# Reading a Binding Interface: A Two-Helix Minibinder on Prolyl-tRNA Synthetase

The most distinctive feature of this site is a tryptophan: a broad, flat, mostly greasy side chain on a target helix, with lysines and other polar residues around it. A binder here has to cover the aromatic surface while also satisfying the charged and polar neighbors.

The target is prolyl-tRNA synthetase from Bacillaceae, perhaps just one domain of it. The binder is a 92-residue minibinder that meets the target with its first two helices.

Target sequence: MPKNEYLNGRKTVGKEEIQPAIIEFMRQKGEGVEVSHEEISDFIYNKFGIRFGEINNVMWGLRKDDKRVVKGKQGYSKLVE

Starting binder sequence: SLYRKRLNELSDEVFDKQIEALSKFVPDKEDEIANIIGMYQNDIADAILKGSSSLSTLVKNLADEIAKEAGVSAQDVLNIINKVVDELIKSQ

Backbone model:
Amino acid sequence: MPKNEYLNGRKTVGKEEIQPAIIEFMRQKGEGVEVSHEEISDFIYNKFGIRFGEINNVMWGLRKDDKRVVKGKQGYSKLVE
Amino acid sequence: SLYRKRLNELSDEVFDKQIEALSKFVPDKEDEIANIIGMYQNDIADAILKGSSSLSTLVKNLADEIAKEAGVSAQDVLNIINKVVDELIKSQ
């Protein structure tokens, strides 16, 4: 499991909150729909107030942890359930 | 912007190519190496796109941190990373 979580100054949010939120965001986009890592980073910032410096690492870790999340084109991932 | 889109795509490619190559070299430290690469990927991508002279320093610092973490030769890591970076530069 990559250690890619960061403090945002007031509150700590762990992977147990981040990963399910990303999956639900991708699910709302649709099964097999490629979602840009930039858009996912913006989503997490809007939801949790956190800006990852390492969104590509976060997505790489998520794809390792949950095989339903797969690599799309460069800079993208998709949910295949 | 167009630059930010290019930067994000190249940064993801830098990450992917470096972890692919280094995972073969040091497979038992993949997660630790990924964390270190993650700290450099945007800066390396930016340096590639701008043709910045800082690229060589970034690559050296990255190689040194990985080598320290994985207990391997810094020169071996540097050689692997330089090959990846050279291929990425050609693709731009």

The tryptophan is target residue W60. In the starting model, binder residues F15 and I19 on helix 1 and E30 and A34 on helix 2 all pack against it. Around this patch, the binder's D12 and D16 form salt bridges with target K71, E30 and D31 pair with target K64, and R4 pairs with target E38. Near the target's N56, the binder's Q41 adds a hydrogen bond.

Structures and outcomes here are all computed: each effect is a structure prediction model's judgment of the interface, and no experiment has confirmed any of them.

Each mutant is compared with the working design, meaning the best version so far. Try answering each question before reading on.

## 1. D16V

What would you expect if D16V were applied to the binder and then tested against the target?

Prediction: Expect much weaker binding, probably. The working design stays as it is.

D16 sits on helix 1, where its negative side chain forms a salt bridge with target K71 and a hydrogen bond with target Q74. In the mutant, the model no longer finds a placement it trusts, so there are no new contacts to read. A likely reason is that valine, uncharged and nonpolar, can replace neither interaction.

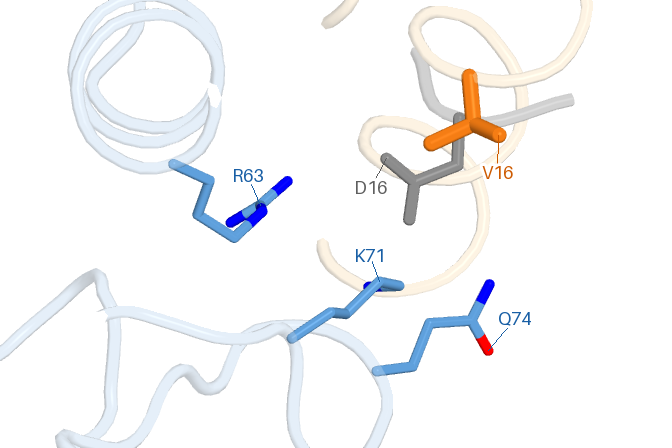
Close-up of D16V with target residues R63, K71 and Q74; the old side chain is gray, the new one orange and the target's residues blue. Each close-up shows one of several predicted models, with close polar atoms joined by dashes; the text follows the consensus of the predictions, so the two can differ.

## 2. G38R

When comparing with the working design, could you kindly tell me if the G38R version has improved binding to the target?

Prediction: No, binding has declined, and by a wide margin. The mutation is not carried forward.

G38 is on helix 2, close to target G53 and E54 but making only slight contact with them. Arginine puts a long, positively charged side chain where there was none. Its charge might seem to suit E54, yet the model reaches no dependable pose. The added bulk may be the problem, though with so little contact beforehand this is a tentative reading.

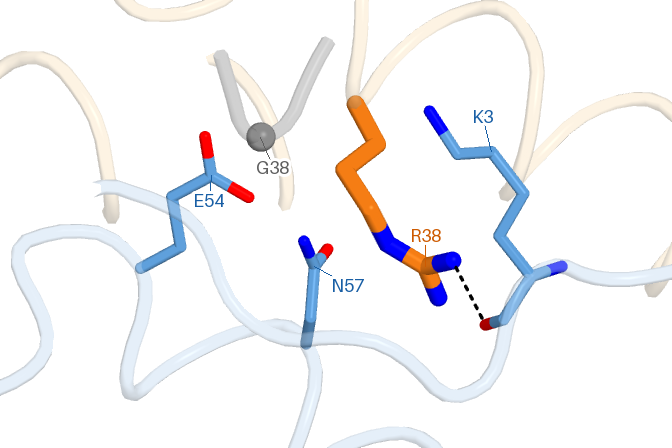
Close-up of G38R with target residues K3, E54 and N57.

## 3. G38D

Would G38D tighten or loosen the grip on the target?

Prediction: Loosen it, severely. The working design keeps its glycine.

The position is the same, lightly touching target G53 and E54, but the new side chain is shorter and negative. Once more the model cannot place the complex with confidence. Arginine and aspartate carry opposite charges and both fail, so charge alone is a poor explanation. What they share is a side chain where glycine has none, which suggests that space is limited here.

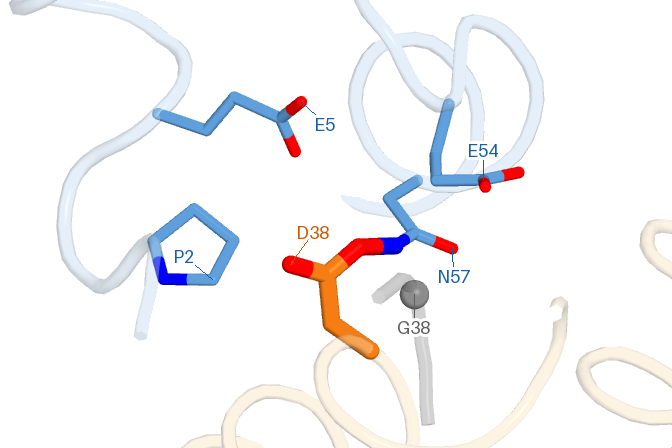
Close-up of G38D with target residues P2, E5, E54 and N57.

## 4. A34L

Choose one label for A34L: beneficial, detrimental, or neutral.

Prediction: Detrimental, strongly so. The mutation is dropped.

A34 is on helix 2, and its small methyl side chain packs against target W60. Leucine is also nonpolar, so its greasy character should suit the tryptophan, but the mutant yields no trustworthy pose. The plausible difference is size: leucine is bulkier, and the space beside W60 may suit only something small.

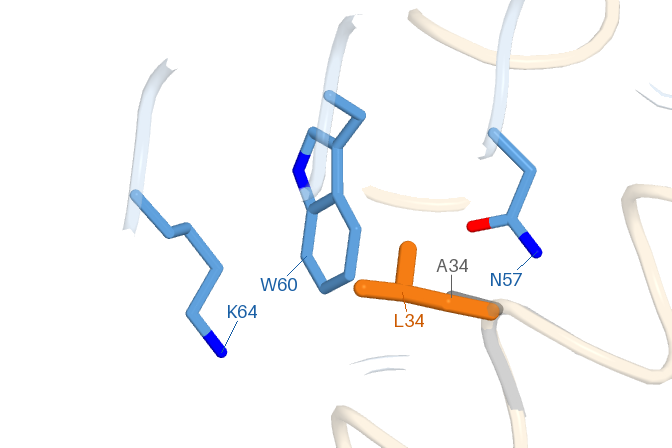
Close-up of A34L, with the variant laid onto the earlier design's pose, and target residues N57, W60 and K64.

## 5. N8F

Any binding benefit from N8F?

Prediction: Yes, a predicted benefit, and a plain one. The mutant becomes the new working design.

N8 lies on helix 1, where it forms a hydrogen bond with target E38. Phenylalanine gives up that bond and instead packs against target E38 and I55. Elsewhere, binder N42 gains a hydrogen bond to the backbone of target G53. The gain probably reflects a large nonpolar ring finding a nonpolar partner in I55, though the new N42 bond may also contribute.

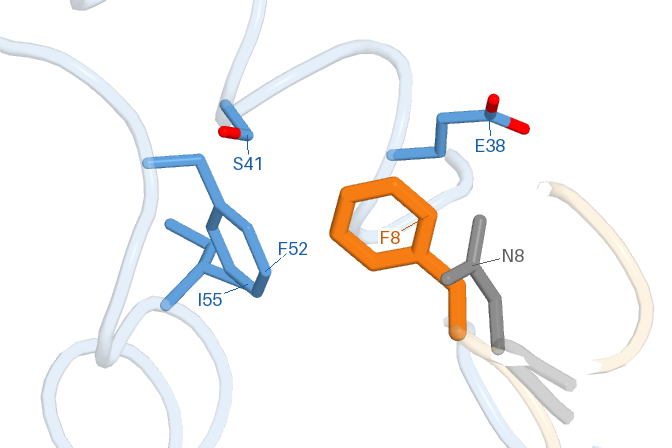
Close-up of N8F with target residues E38, S41, F52 and I55.

## 6. G38W

Can I order G38W without worrying about losing binding?

Prediction: No, binding likely drops, and drops far. The working design, now carrying F8, is unchanged.

G38 still only grazes target G53 and E54. Tryptophan is the largest side chain available, and the model again fails to settle on a credible arrangement. A positive, a negative and now an aromatic residue have all failed here, in keeping with the idea that this position has little room for a side chain of any kind.

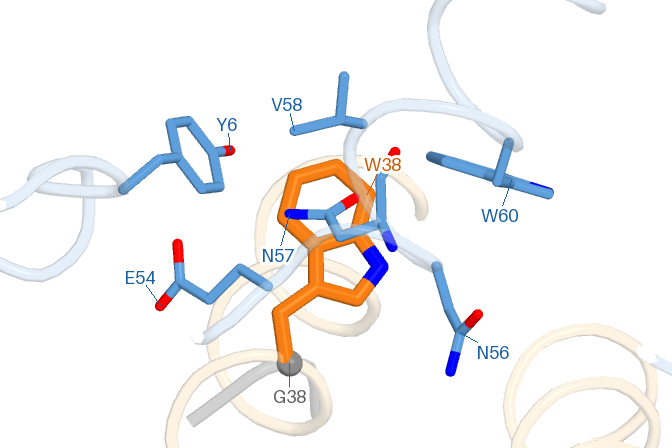
Close-up of G38W, with the variant laid onto the earlier design's pose, and target residues Y6, E54, N56, N57, V58 and W60.

## 7. M39Q

What would you expect if M39Q were applied to the binder and then tested against the target?

Prediction: Expect roughly unchanged binding. The working design keeps M39.

M39, next along helix 2, has only a marginal contact with target E54, and Q39 has the same. The mutation trades a nonpolar side chain for a polar one of similar length. With so little of either touching the target, the swap probably has little to act on.

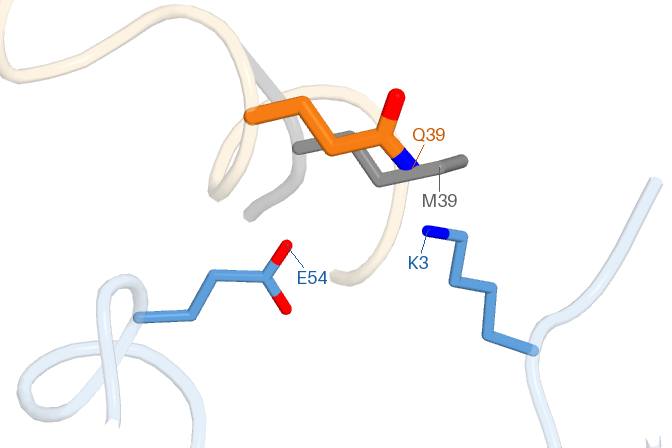
Close-up of M39Q with target residues K3 and E54.

## 8. F15L

When comparing with the working design, could you kindly tell me if the F15L version has improved binding to the target?

Prediction: No, binding has declined greatly. F15 stays.

F15, on helix 1, packs against target N56, N57 and W60. Leucine still reaches all three, so the direct contacts look the same. The losses are in its surroundings: D12 and D16 both lose their hydrogen bonds to target Q74, and Q41 no longer packs against target N56. One gain, E9 packing on Q74, does not make up for them. Leucine lacks an aromatic ring, which may make it a poorer partner for W60.

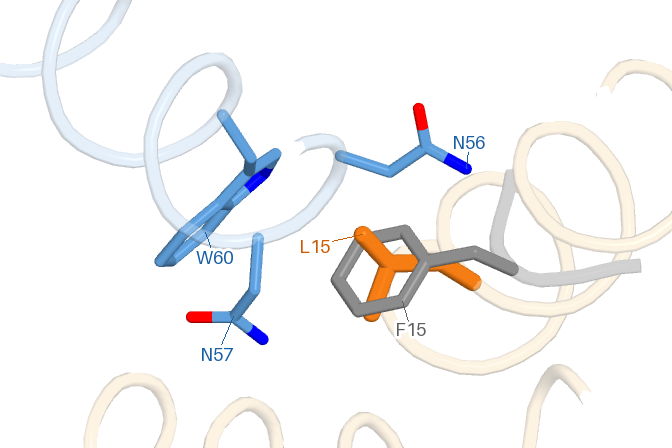
Close-up of F15L with target residues N56, N57 and W60.

## 9. D16W

Would D16W tighten or loosen the grip on the target?

Prediction: Loosen it, by a large amount. The mutation is set aside.

D16 is the helix 1 residue that pairs with target K71 and hydrogen-bonds to target Q74. Tryptophan is big and aromatic where valine was small, but the result matches: no pose the model stands behind. Neither replacement has a negative charge to offer K71, and that shared lack is the simplest inference.

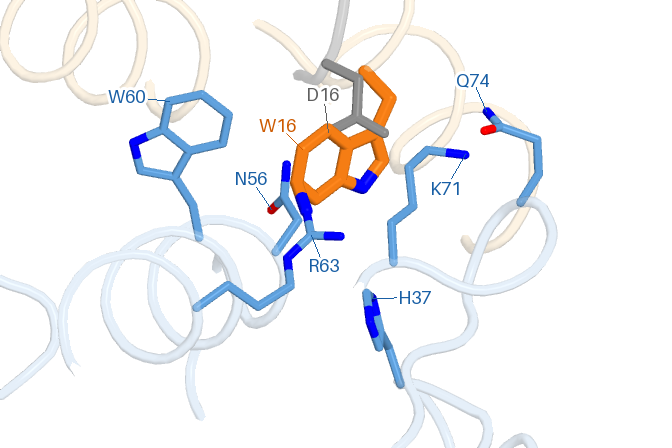
Close-up of D16W with target residues H37, N56, W60, R63, K71 and Q74.

## 10. F15I

Choose one label for F15I: beneficial, detrimental, or neutral.

Prediction: Detrimental, by a wide margin. The working design holds on to F15.

Isoleucine still packs against target N56 and N57 but loses W60, the aromatic center of the site. Nearby, Q41 loses both its hydrogen bond to target N56 and its packing there. As with leucine, a nonpolar side chain without a ring appears to be an inadequate stand-in for phenylalanine.

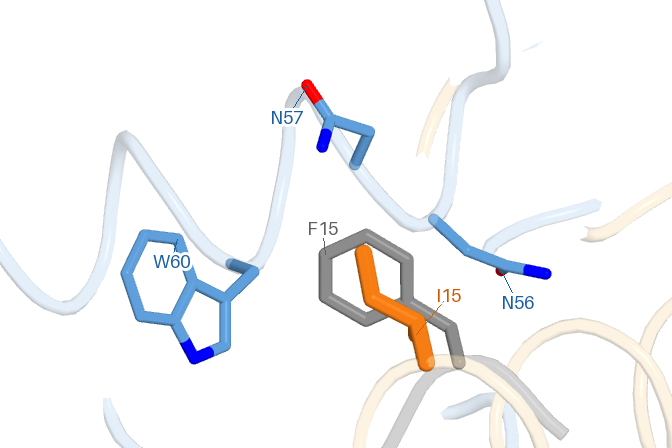
Close-up of F15I with target residues N56, N57 and W60.

## 11. F15V

Any binding benefit from F15V?

Prediction: None. It's a serious liability, and F15 remains in place.

Valine is smaller still than leucine or isoleucine, and here the model offers no reliable pose at all. F15's packing against target N56, N57 and W60 therefore has no dependable replacement. All three substitutes are nonpolar, so greasiness alone seems insufficient; the missing aromatic ring is the likely common cause.

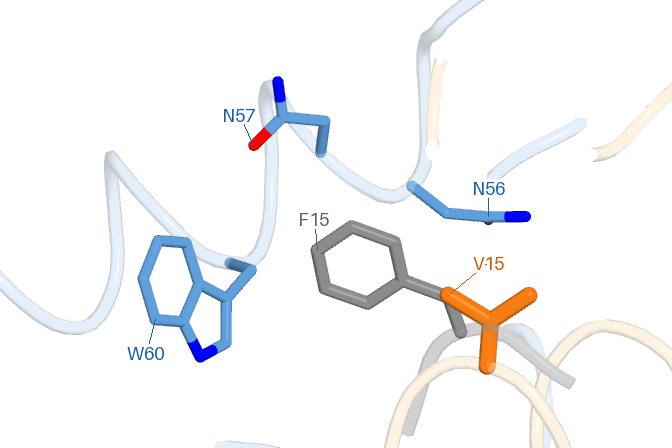
Close-up of F15V, with the variant laid onto the earlier design's pose, and target residues N56, N57 and W60.

## 12. E13S

Can I order E13S without worrying about losing binding?

Prediction: Yes, binding should hold steady. With no gain to bank, the working design keeps E13.

E13 is on helix 1 and packs against target Q74. Serine is smaller and uncharged, yet it packs against the same residue. The negative charge at this position seems to matter little, since E13 has no salt bridge to lose.

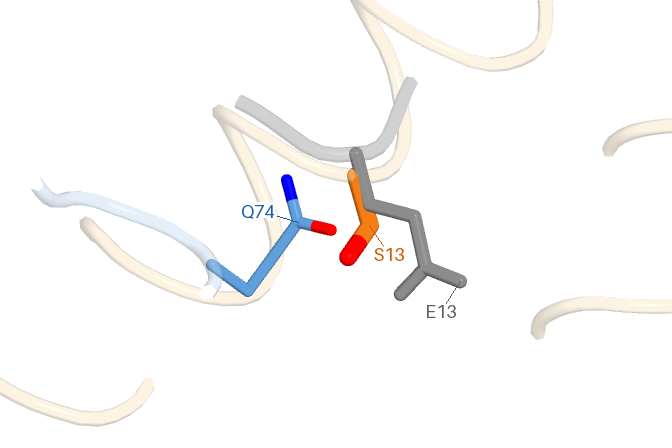
Close-up of E13S with target residue Q74.

## 13. A34W

What would you expect if A34W were applied to the binder and then tested against the target?

Prediction: Expect far weaker binding, likely. A34 is retained.

One might hope that a second tryptophan would stack well with target W60, which A34 touches from helix 2. The model instead loses confidence in the whole arrangement, as it does with leucine. Both replacements are larger than alanine, so crowding is again the likeliest reading.

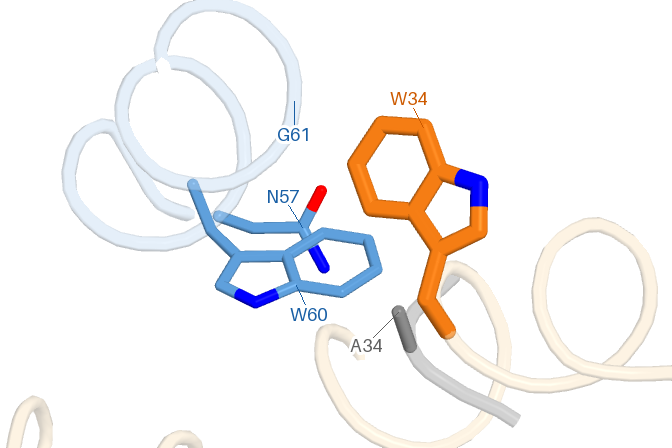
Close-up of A34W with target residues N57, W60 and G61.

## 14. E13T

When comparing with the working design, could you kindly tell me if the E13T version has improved binding to the target?

Prediction: No, binding has declined, clearly though not drastically. The mutation is not kept.

Threonine packs against target Q74, just as E13 does and as serine does at this position. The contacts therefore don't explain the drop. Loss of charge can't be the whole answer either, because serine loses it too at no apparent cost.

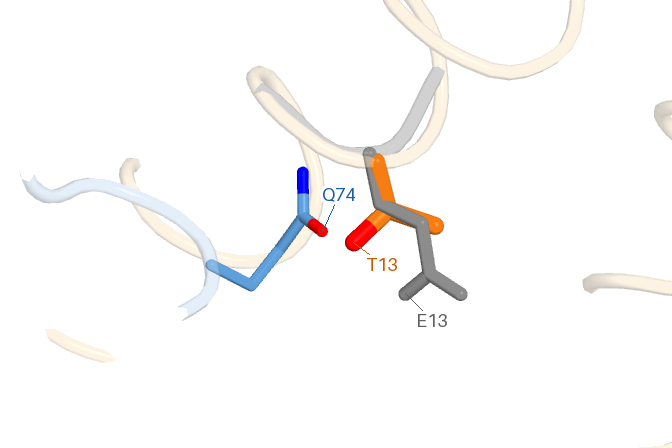
Close-up of E13T with target residue Q74.

## 15. I19L

Would I19L tighten or loosen the grip on the target?

Prediction: Tighten it, by a large margin. The mutant becomes the working design, now with F8 and L19.

I19 packs against target W60 from helix 1, and L19 does the same. The two side chains are equally nonpolar and equal in size, differing only in shape. Elsewhere, S11 gains a hydrogen bond to target N56, while E30 loses its salt bridge with target K64. Leucine's shape may simply suit this spot better, but the listed contacts don't fully account for so large a gain.

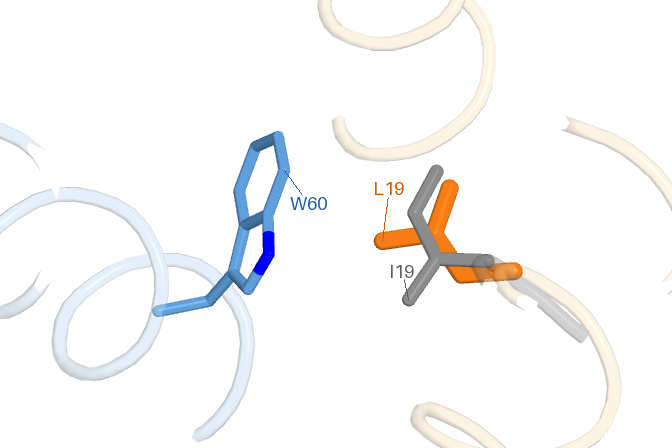
Close-up of I19L with target residue W60.

## 16. Q41S

Choose one label for Q41S: beneficial, detrimental, or neutral.

Prediction: Beneficial, by a plain step. The mutant becomes the working design.

In the design it is made from, Q41 on helix 2 packs against target N56. Serine hydrogen-bonds to N56 instead, and the backbone of S11 adds another hydrogen bond to the same residue. In exchange, D12 no longer packs there. A small polar side chain probably suits polar N56 well, though the S11 bond may share in the effect.

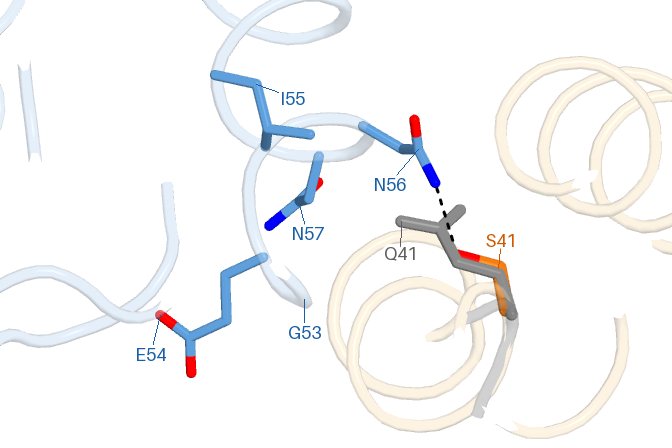
Close-up of Q41S with target residues G53, E54, I55, N56 and N57.

## The final design

The best design carries three mutations: N8F, I19L and Q41S. It is predicted to bind far better than the starting design, and the model is confident in its interface.

Final binder sequence: SLYRKRLFELSDEVFDKQLEALSKFVPDKEDEIANIIGMYSNDIADAILKGSSSLSTLVKNLADEIAKEAGVSAQDVLNIINKVVDELIKSQ

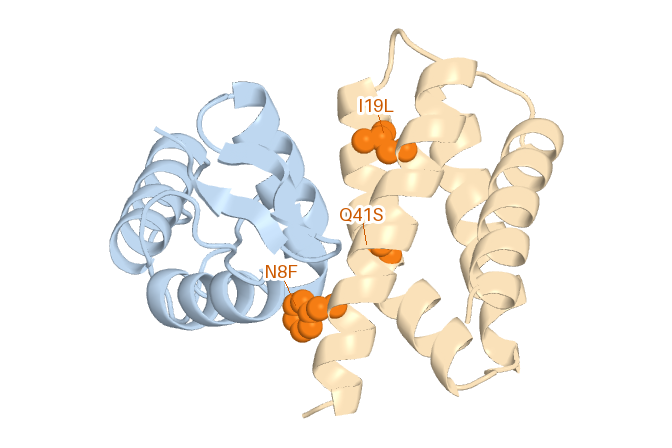
The whole final complex, with the target pale blue, the binder pale orange and the side chains that differ from the start shown as orange spheres.

## What this target wants from a binder

The predictions favor an aromatic side chain at binder position 15, against target W60, N56 and N57. Leucine, isoleucine and valine all fall far short there; other aromatics are untested. Leucine is favored over isoleucine at position 19, also against W60, while position 34 should stay small, since leucine and tryptophan both fail.

Keep a negative charge at position 16, facing target K71 and Q74. Valine and tryptophan are both predicted to be very costly. D12 makes similar contacts with K71 and Q74, and keeping it is sensible, although no mutation tests it directly.

At position 8, a large nonpolar ring is favored over asparagine; in the final model it packs against target H37, E38, S41, F52 and I55. Near target N56, a small polar residue at position 41 looks better than glutamine, perhaps helped by S11.

Leave position 38 as glycine: arginine, aspartate and tryptophan are all predicted to be badly damaging. Positions 13 and 39 are more forgiving, but not free of risk. Serine at 13 and glutamine at 39 change little, while threonine at 13 costs binding for reasons the contacts don't show.

In short, the predictions favor well-fitted nonpolar contact around W60, negative charge facing K71, and restraint wherever the two helices leave little room.